# Fitting a minibinder to the surface of YtfP

The surface covered by this binder is a hydrophobic patch where strands, loops and a helix meet, bordered by aromatic and charged side chains. It belongs to YtfP, a gamma-glutamylcyclotransferase family protein from Escherichia coli. The binder is a 66-residue miniprotein with three helices.

Target sequence: MRIFVYGSLRHKQGNSHWMTNAQLLGDFSIDNYQLYSLGHYPGAVPGNGTVHGEVYRIDNATLAELDALRTRGGEYARQLIQTPYGSAWMYVYQRPVDGLKLIESGDWLDRDK

Starting binder sequence: SEEEEEEERIVREALRELRRMLMRENGMSEEEAEEIMEPLRARLEGLSYREKIAVIIAWFFFFSSR

The two are predicted to dock like this:
């Protein structure tokens, strides 16, 4: 299973030895989405922009837990997207973004700009 | 057993690493991080080692780039 996450986990060998079931495949940017801040977390919604992220391969158990976390209360919905690494699941924010901070760069790591 | 002790150490390390990320990268206070870590620890109760690691990985992804 592949997922698109729209922030960057720091790629650190040796710091993530316990993450044996998650493999970084590479960087990817998806057009026609905008990134908003929800406070401590981002939300991507359809819009006229680009969202930068990473594609990971994960096992089914991790995907099931992540899916339950992200879709709880209807806040995110899972959408299949195409990437150079194959199809991947993207979690798209489902609630209104009126009044939330637009992250103009499309990169969560740049959110303080 | 030695294997079980090693697995317990690895789980504790993964949890410490997640808490560190919440505070350093997501900007959470100790109280905010604990509000996440407490339900996670409860979620892990009774799970096998492999299940615990899968859950922790999912929570790591969930909070690092939701």
């Amino acid at each position: 299973m592949r997922i698109f996450v729209y922030g960057s986990l720091r790629h650190k060998q040796g710091n993530s030895h316990w993450m044996t079931n998650a493999q970084l495949l590479g960087d990817f940017s998806i057009d026609n989405y905008q990134l908003y801040s929800l406070g401590h977390y981002p939300g991507a919604v359809p819009g006229n922009g680009t969202v930068h992220g990473e594609v990971y391969r994960i096992d089914n158990a991790t995907l099931a837990e992540l899916d339950a976390l992200r879709t709880r209360g209807g806040e995110y919905a899972r959408q299949l997207i195409q990437t150079p690494y194959g199809s991947a699941w993207m979690y798209v924010y489902q609630r209104p973004v009126d009044g939330l901070k637009l992250i103009e760069s499309g990169d969560w790591l740049d959110r303080d700009k | 057993s030695e294997e079980e002790e090693e697995e317990e150490r690895i789980v504790r390390e993964a949890l410490r690493e997640l808490r560190r990320m919440l505070m350093r990268e997501n900007g959470m206070s100790e109280e905010e991080a604990e509000e996440i870590m407490e339900p996670l620890r409860a979620r892990l109760e009774g799970l096998s080692y492999r299940e615990k690691i899968a859950v922790i990985i999912a929570w790591f992804f969930f909070f690092s780039s939701r």

Every structure and outcome here is computed, and none comes from a binding measurement.

At the start, the binder's third helix lies across the patch, with F61 among target residues that include I3, V5, L9, Y56, I58 and L66. Its first helix covers target W18, while the stretch leading into the second meets target H40 and Y41. Each trial makes one or two substitutions in the current lead, the best design so far, and is compared with it.

## Trial 1: E17→R and A58→R

Q: What happens with arginines in the first and third helices?

A: The design is predicted to bind worse. Binder R17 still rests on target W18 but loses the glutamate's hydrogen bond. A58 fits against target T62, E65 and L66, whereas R58 forms a salt bridge with E65 and gives up L66. Nearby, binder A54 and V55 lose contacts too, suggesting crowding, though either substitution could be responsible.

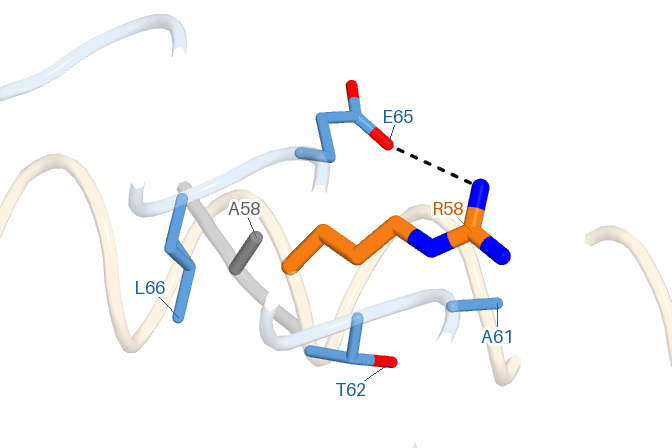
A58→R beside target T62, E65 and L66, with the old side chain gray, the new one orange and target residues blue. Here and below, any dashes link polar atoms that lie close in one sampled model; only those that persist from model to model count as bonds in the text.

## Trial 2: E13→Q

Q: Does removing this charge from the first helix matter?

A: Predicted binding stays about the same. Binder E13 hydrogen bonds to target H17, while glutamine only grazes target W18. The bond looks dispensable, or is offset by contacts gained elsewhere.

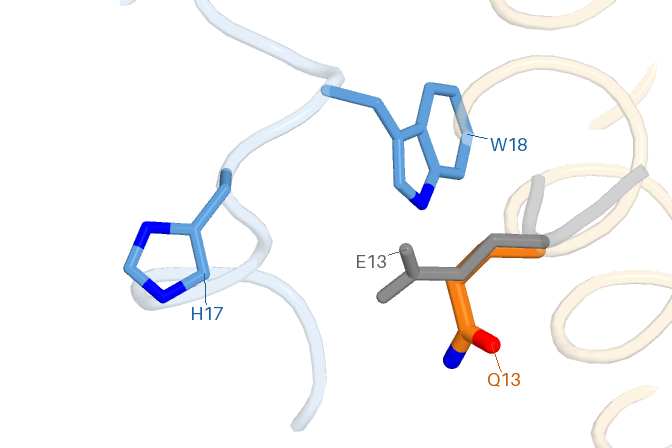
E13→Q with target H17 and W18.

## Trial 3: E17→N

Q: How does a shorter, neutral side chain fare one turn further along?

A: It is expected to bind about as well. Asparagine gives up the hydrogen bond and packing with target W18, barely reaching it or target S16. Binder E13 now leans on that tryptophan and E25 pairs with target K12, which may compensate.

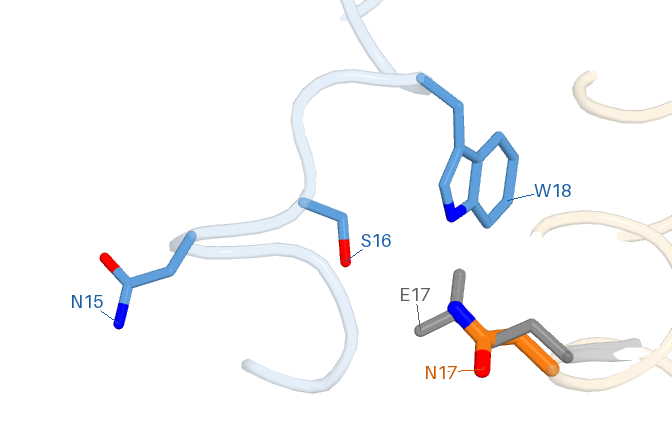
E17→N near target N15, S16 and W18.

## Trial 4: I36→G and F62→M

Q: What do glycine in the second helix and methionine in the third do?

A: Together they leave predicted binding essentially unchanged. Binder I36 only brushes target Y41, so there is little contact to lose. F62 lies against target L66, L69 and R70, while the slimmer methionine retains the L69 packing and hydrogen bonds to R70 through its own backbone.

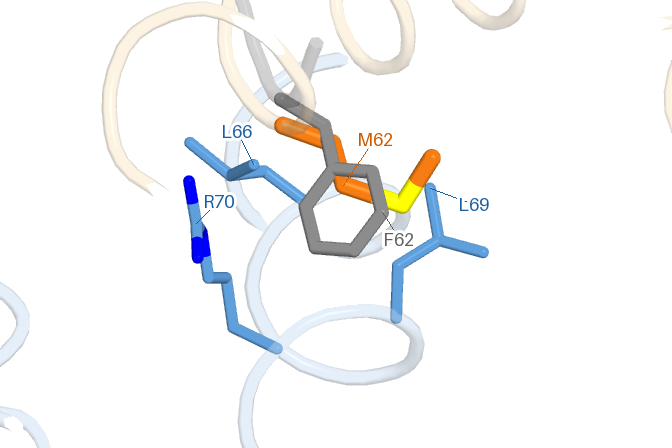
F62→M alongside target L66, L69 and R70.

## Trial 5: V55→Y and R66→N

Q: What follows from a ring in the third helix and an amide at the C-terminus?

A: The predicted binding is probably worse. Tyrosine sits on target E65, as valine does. Binder N66 keeps arginine's contact with target Y41 and adds hydrogen bonds to target P42, R70 and Y76. However, binder E25, N26 and M28 lose contacts with target R111 and H40, possibly outweighing those gains.

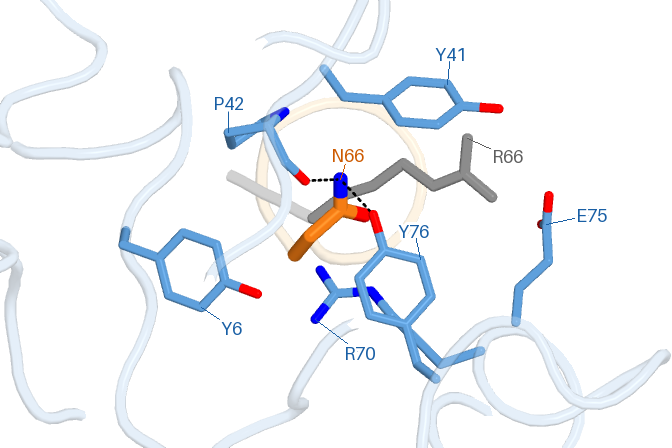
R66→N among target Y6, Y41, P42, R70 and Y76.

## Trial 6: F61→L and F62→L

Q: What if these neighboring phenylalanines in the third helix become leucines?

A: The computed binding is much the same. Binder L61 keeps target L9, I58 and L66 but no longer reaches I3, V5, M19, A22 or Y56. L62 preserves the ring's packing partners. Smaller hydrophobic side chains seem adequate in this pairing, and the starting design remains the current lead.

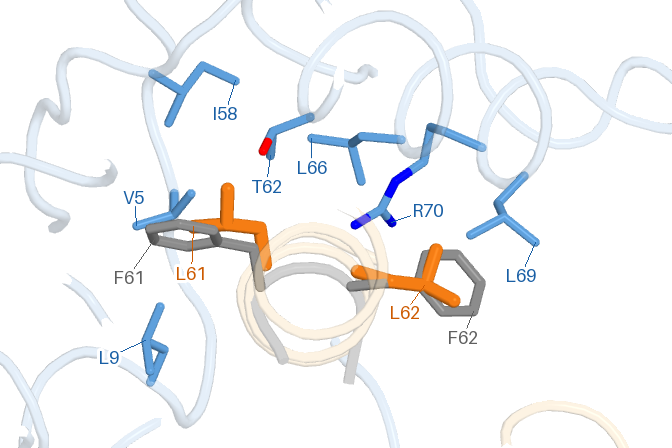
F61→L and F62→L with target L9, I58, L66, L69 and R70.

## Trial 7: R50→N

Q: How does asparagine compare with arginine early in the third helix?

A: The variant is predicted to bind slightly better and becomes the current lead. Neither side chain touches the target consistently, so direct contacts do not explain this. Binder I53 gains packing on target W18, and S64 a backbone hydrogen bond with target S8, hinting at a small shift in how the helix sits.

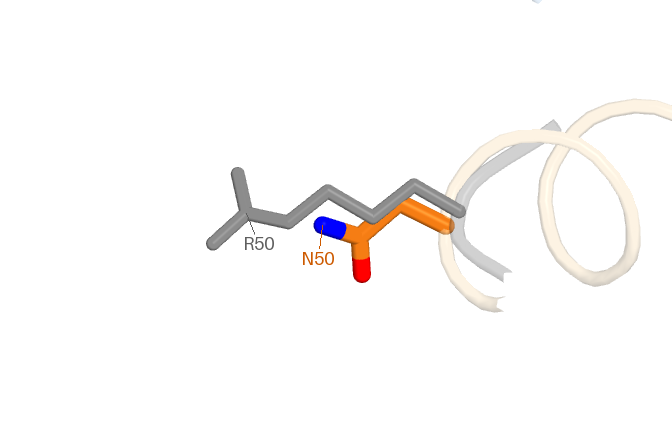
R50→N, with no target residue close enough to draw.

## Trial 8: G27→S and S64→Q

Q: What comes of larger polar residues in the first loop and at the end of the third helix?

A: This pair is predicted to bind worse. Binder S27 makes a backbone hydrogen bond to target H40, which glycine hardly touches. Q64 reaches the backbone of target S8 and L9 with its side chain, replacing serine's backbone-to-backbone bond with S8. That may be a poor exchange, and binder I53 also leaves target W18.

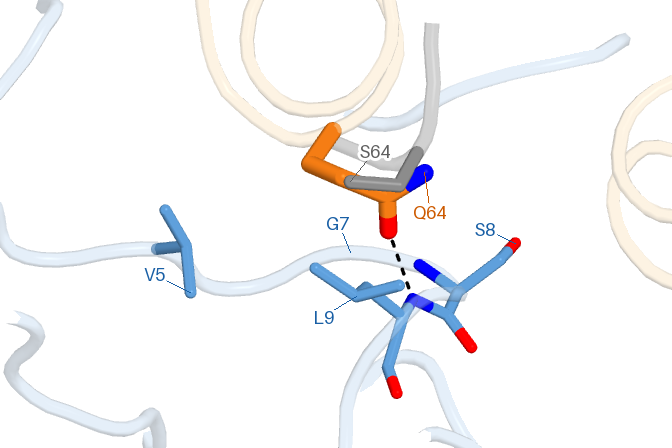
S64→Q beside target G7, S8 and L9.

## Trial 9: A54→S and F62→A

Q: What if the third helix gains a hydroxyl and sheds a ring?

A: The design is predicted to bind better, and both substitutions join N50 in the current lead. Binder S54 keeps alanine's contacts with target A61 and T62 and adds a hydrogen bond to target D59, a natural partner for a hydroxyl. A62 still touches target L69 and R70 despite its size. The two contributions cannot be separated.

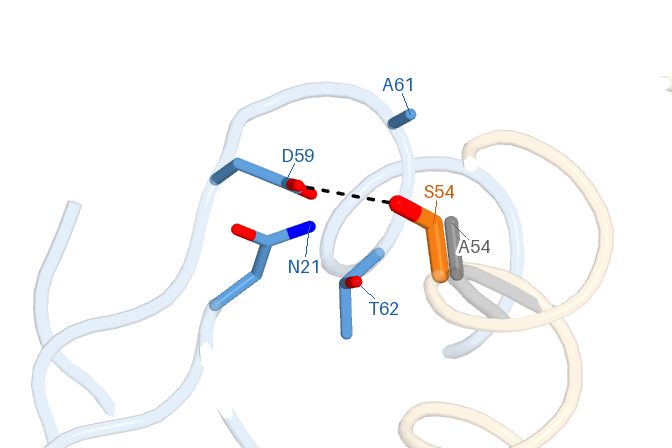
A54→S with target N21, D59, A61 and T62.

## Trial 10: I56→F and I57→W

Q: How do aromatic rings fare in the middle of the third helix?

A: They make little difference to predicted binding. Binder F56 rests on target W18, like isoleucine. W57 hydrogen bonds to target N21 and the W18 backbone but drops the packing on T62. Meanwhile binder E17 loses its hydrogen bonds, so gains and losses may cancel.

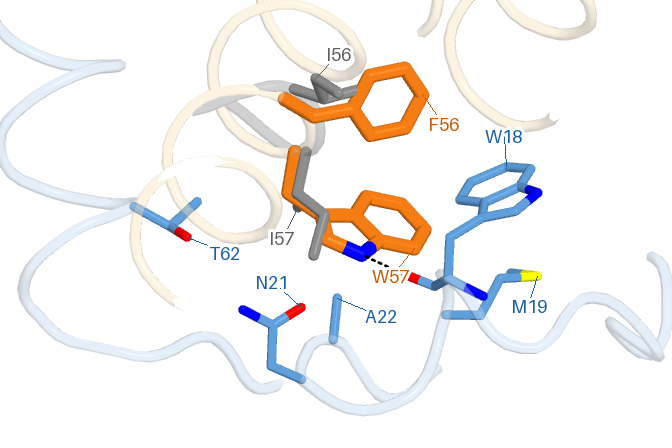
I56→F and I57→W near target W18, M19, N21, A22 and T62.

## Trial 11: E32→Q and F60→Y

Q: What is the effect of an amide in the second helix and a tyrosine in the third?

A: Modelled binding holds level. Binder Q32 loses glutamate's hydrogen bond to target H40. Y60 retains the ring's packing on target L9 and W18, adds M19, and hydrogen bonds to target K12. One polar contact may simply be standing in for another.

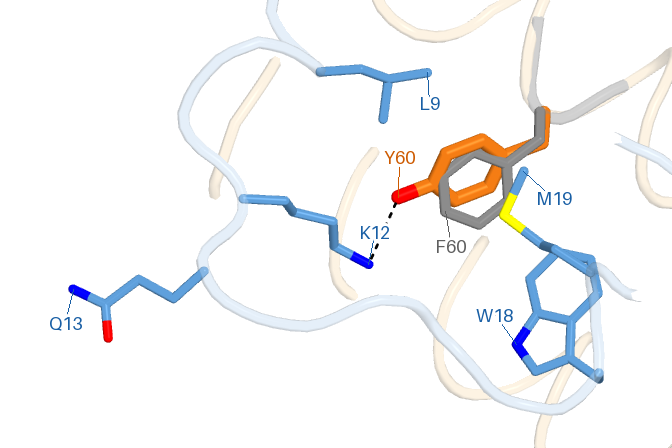
F60→Y among target L9, K12, W18 and M19.

## Trial 12: A62→P and F63→Y

Q: What do proline and tyrosine do late in the third helix?

A: The variant is predicted to bind far worse. Binder P62 packs against target L66 instead of L69, and Y63 stays on target Y41 while bonding to the H40 backbone. Elsewhere, binder I57 loses target W18 and M28 loses target Y41. Proline lacks the backbone hydrogen a helix needs, so distortion is plausible, though it is not tested alone.

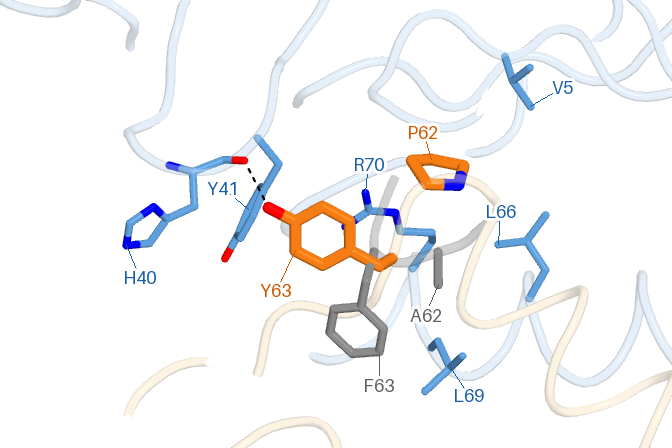
A62→P and F63→Y with target H40, Y41, L66, L69 and R70.

## Trial 13: E13→H and S65→Y

Q: How does the binder respond to rings in its first helix and its tail?

A: No real change in binding is predicted. Binder H13, like the glutamate in the current lead, scarcely meets the target. Y65 trades serine's hydrogen bonds with target R70 for packing on V5, R70 and Y91, and bonds to the target backbone at F4 and Y91. Binder E17's lost hold on target S16 and W18 may offset this.

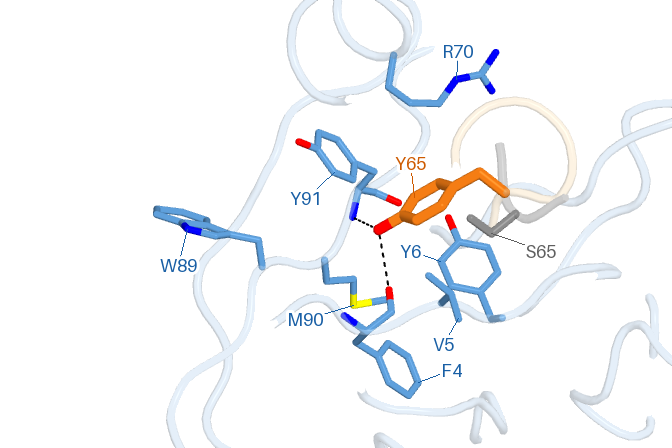
S65→Y beside target F4, V5, R70 and Y91.

## Trial 14: F61→Y and S65→L

Q: What about adding a hydroxyl in the third helix and a leucine in the tail?

A: Worse binding is predicted. Binder Y61 keeps most of phenylalanine's neighbors, including target I3, V5 and I58, but a hydroxyl may be costly to bury in such oily surroundings. L65 gives up serine's hydrogen bonds to target R70 and settles against target Y41, which binder R66 vacates. Either change could contribute.

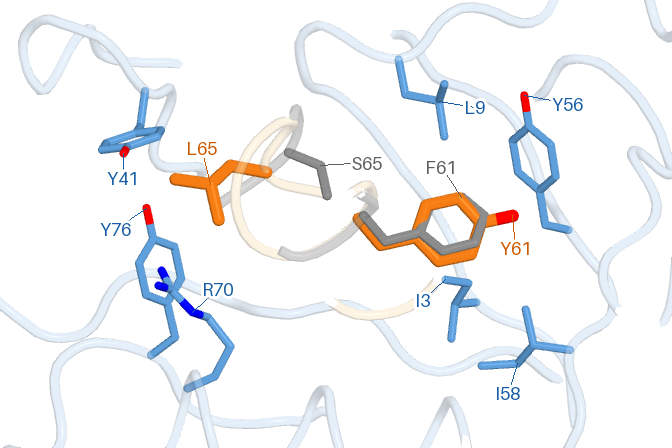
F61→Y and S65→L with target I3, Y41, Y56, I58 and R70.

## Trial 15: F61→L and A62→F

Q: What if the third helix carries its ring at position 62, with leucine at 61?

A: This arrangement is predicted to bind worse. Of phenylalanine's broad set of partners, binder L61 keeps only target Y56, while F62 adds target Y41 and L66. Leucine at 61 is tolerated in trial 6, so its effect probably depends on the surrounding residues.

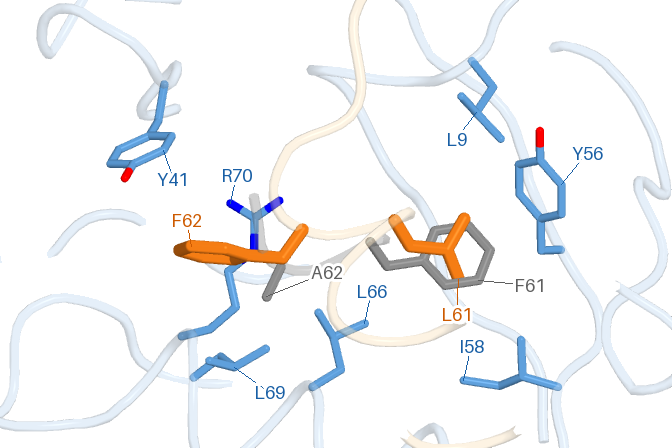
F61→L and A62→F near target Y41, Y56, L66, L69 and R70.

## Trial 16: M28→D

Q: How does an acid fare in the loop after the first helix?

A: The design is expected to bind about equally well. Binder M28 lies against target H40 and Y41, whereas the shorter aspartate only skims H40. That packing appears replaceable, perhaps by new contacts such as binder E25 with target K12.

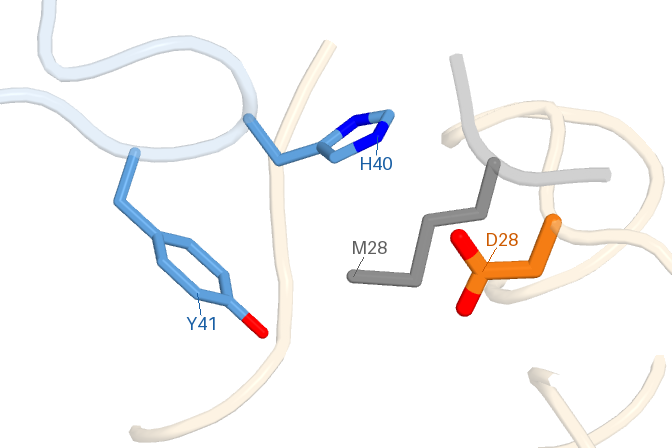
M28→D beside target H40 and Y41.

## Trial 17: A58→K and R66→D

Q: What results from lysine in the third helix and a reversed charge at the C-terminus?

A: The pair is predicted to bind far worse. The binder cannot be placed reliably, so its new contacts are unknown. Lysine may overfill alanine's space against target T62, E65 and L66, as suspected for arginine in trial 1. Aspartate could also repel target E75, which forms a salt bridge with binder R66 in the current lead.

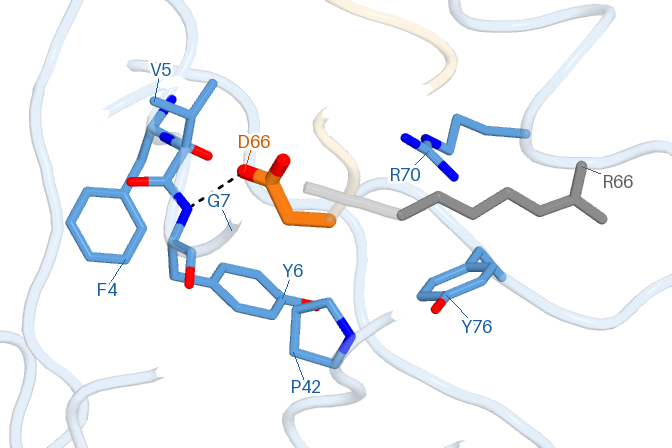
R66→D with target Y6, P42, R70 and Y76.

## Trial 18: F60→M and S65→A

Q: What happens with methionine in the third helix and alanine in the tail?

A: The design is predicted to bind slightly better, and both substitutions enter the current lead. Binder M60 keeps the ring's contacts with target L9 and W18 and adds M19, perhaps helped by its flexibility. A65 exchanges serine's hydrogen bonds to target R70 for packing on L9. Tyrosine at 60 also reaches target M19 without a net gain, so that contact alone is an incomplete explanation.

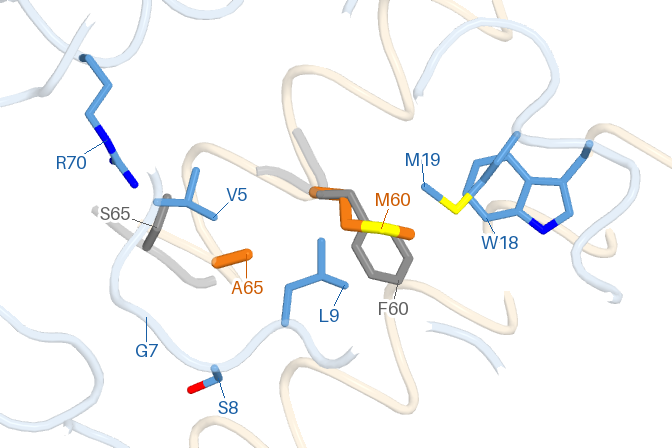
F60→M and S65→A among target L9, W18, M19 and R70.

## Trial 19: N26→M and R66→M

Q: What do methionines do at the ends of the first helix and the tail?

A: Predicted binding barely moves, and the current lead stands. Binder M26 swaps asparagine's side-chain hydrogen bond to target H40 for packing on S8, H40 and Y41. M66 retains arginine's packing on target Y41, P42 and Y76, suggesting that a positive charge is not essential here.

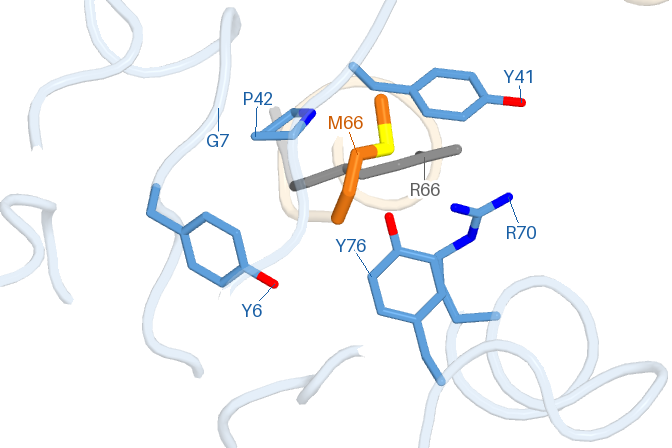
R66→M near target Y6, Y41, P42 and Y76.

## The design with R50→N, A54→S, F60→M, F62→A and S65→A

The overall best design comes from trial 18 and also carries the substitutions of trials 7 and 9. It is predicted to bind far better than the start, with moderate confidence in the modelled interface.

Final binder sequence: SEEEEEEERIVREALRELRRMLMRENGMSEEEAEEIMEPLRARLEGLSYNEKISVIIAWMFAFSAR

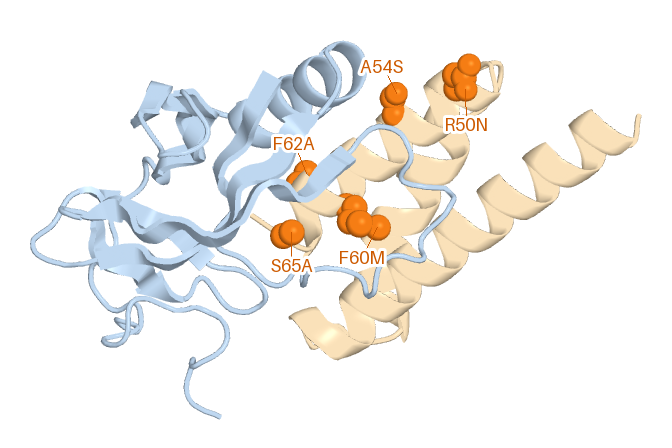
The final complex, with the target pale blue, the binder pale orange and side chains that differ from the start as orange spheres.

## What YtfP wants from a binder

The predictions favor a largely hydrophobic third helix as the core of the interface. Binder F61 reaches into the patch around target I3, V5, Y56 and I58, while I57 and M60 cover target W18 and M19. The first helix closes over W18 as well.

Facing the target's helix, the favored side chains are small: alanines at binder positions 58 and 62, and a serine at 54 that can hydrogen bond to target D59. The best design also has asparagine at 50, serine at 64 for backbone pairing with target S8 and L9, and alanine at 65. A long side chain at 66, arginine or methionine, suits target Y41, P42 and Y76. Binder positions 13, 17 and 28 each tolerate a substitution that gives up their direct contacts.

The predictions disfavor designs with long, basic residues at 58, proline at 62, glutamine at 64 or short polar residues at 66. At 61, they argue against tyrosine, and against leucine when phenylalanine follows it. Each of these warnings comes from paired substitutions, so the partner change may share the blame.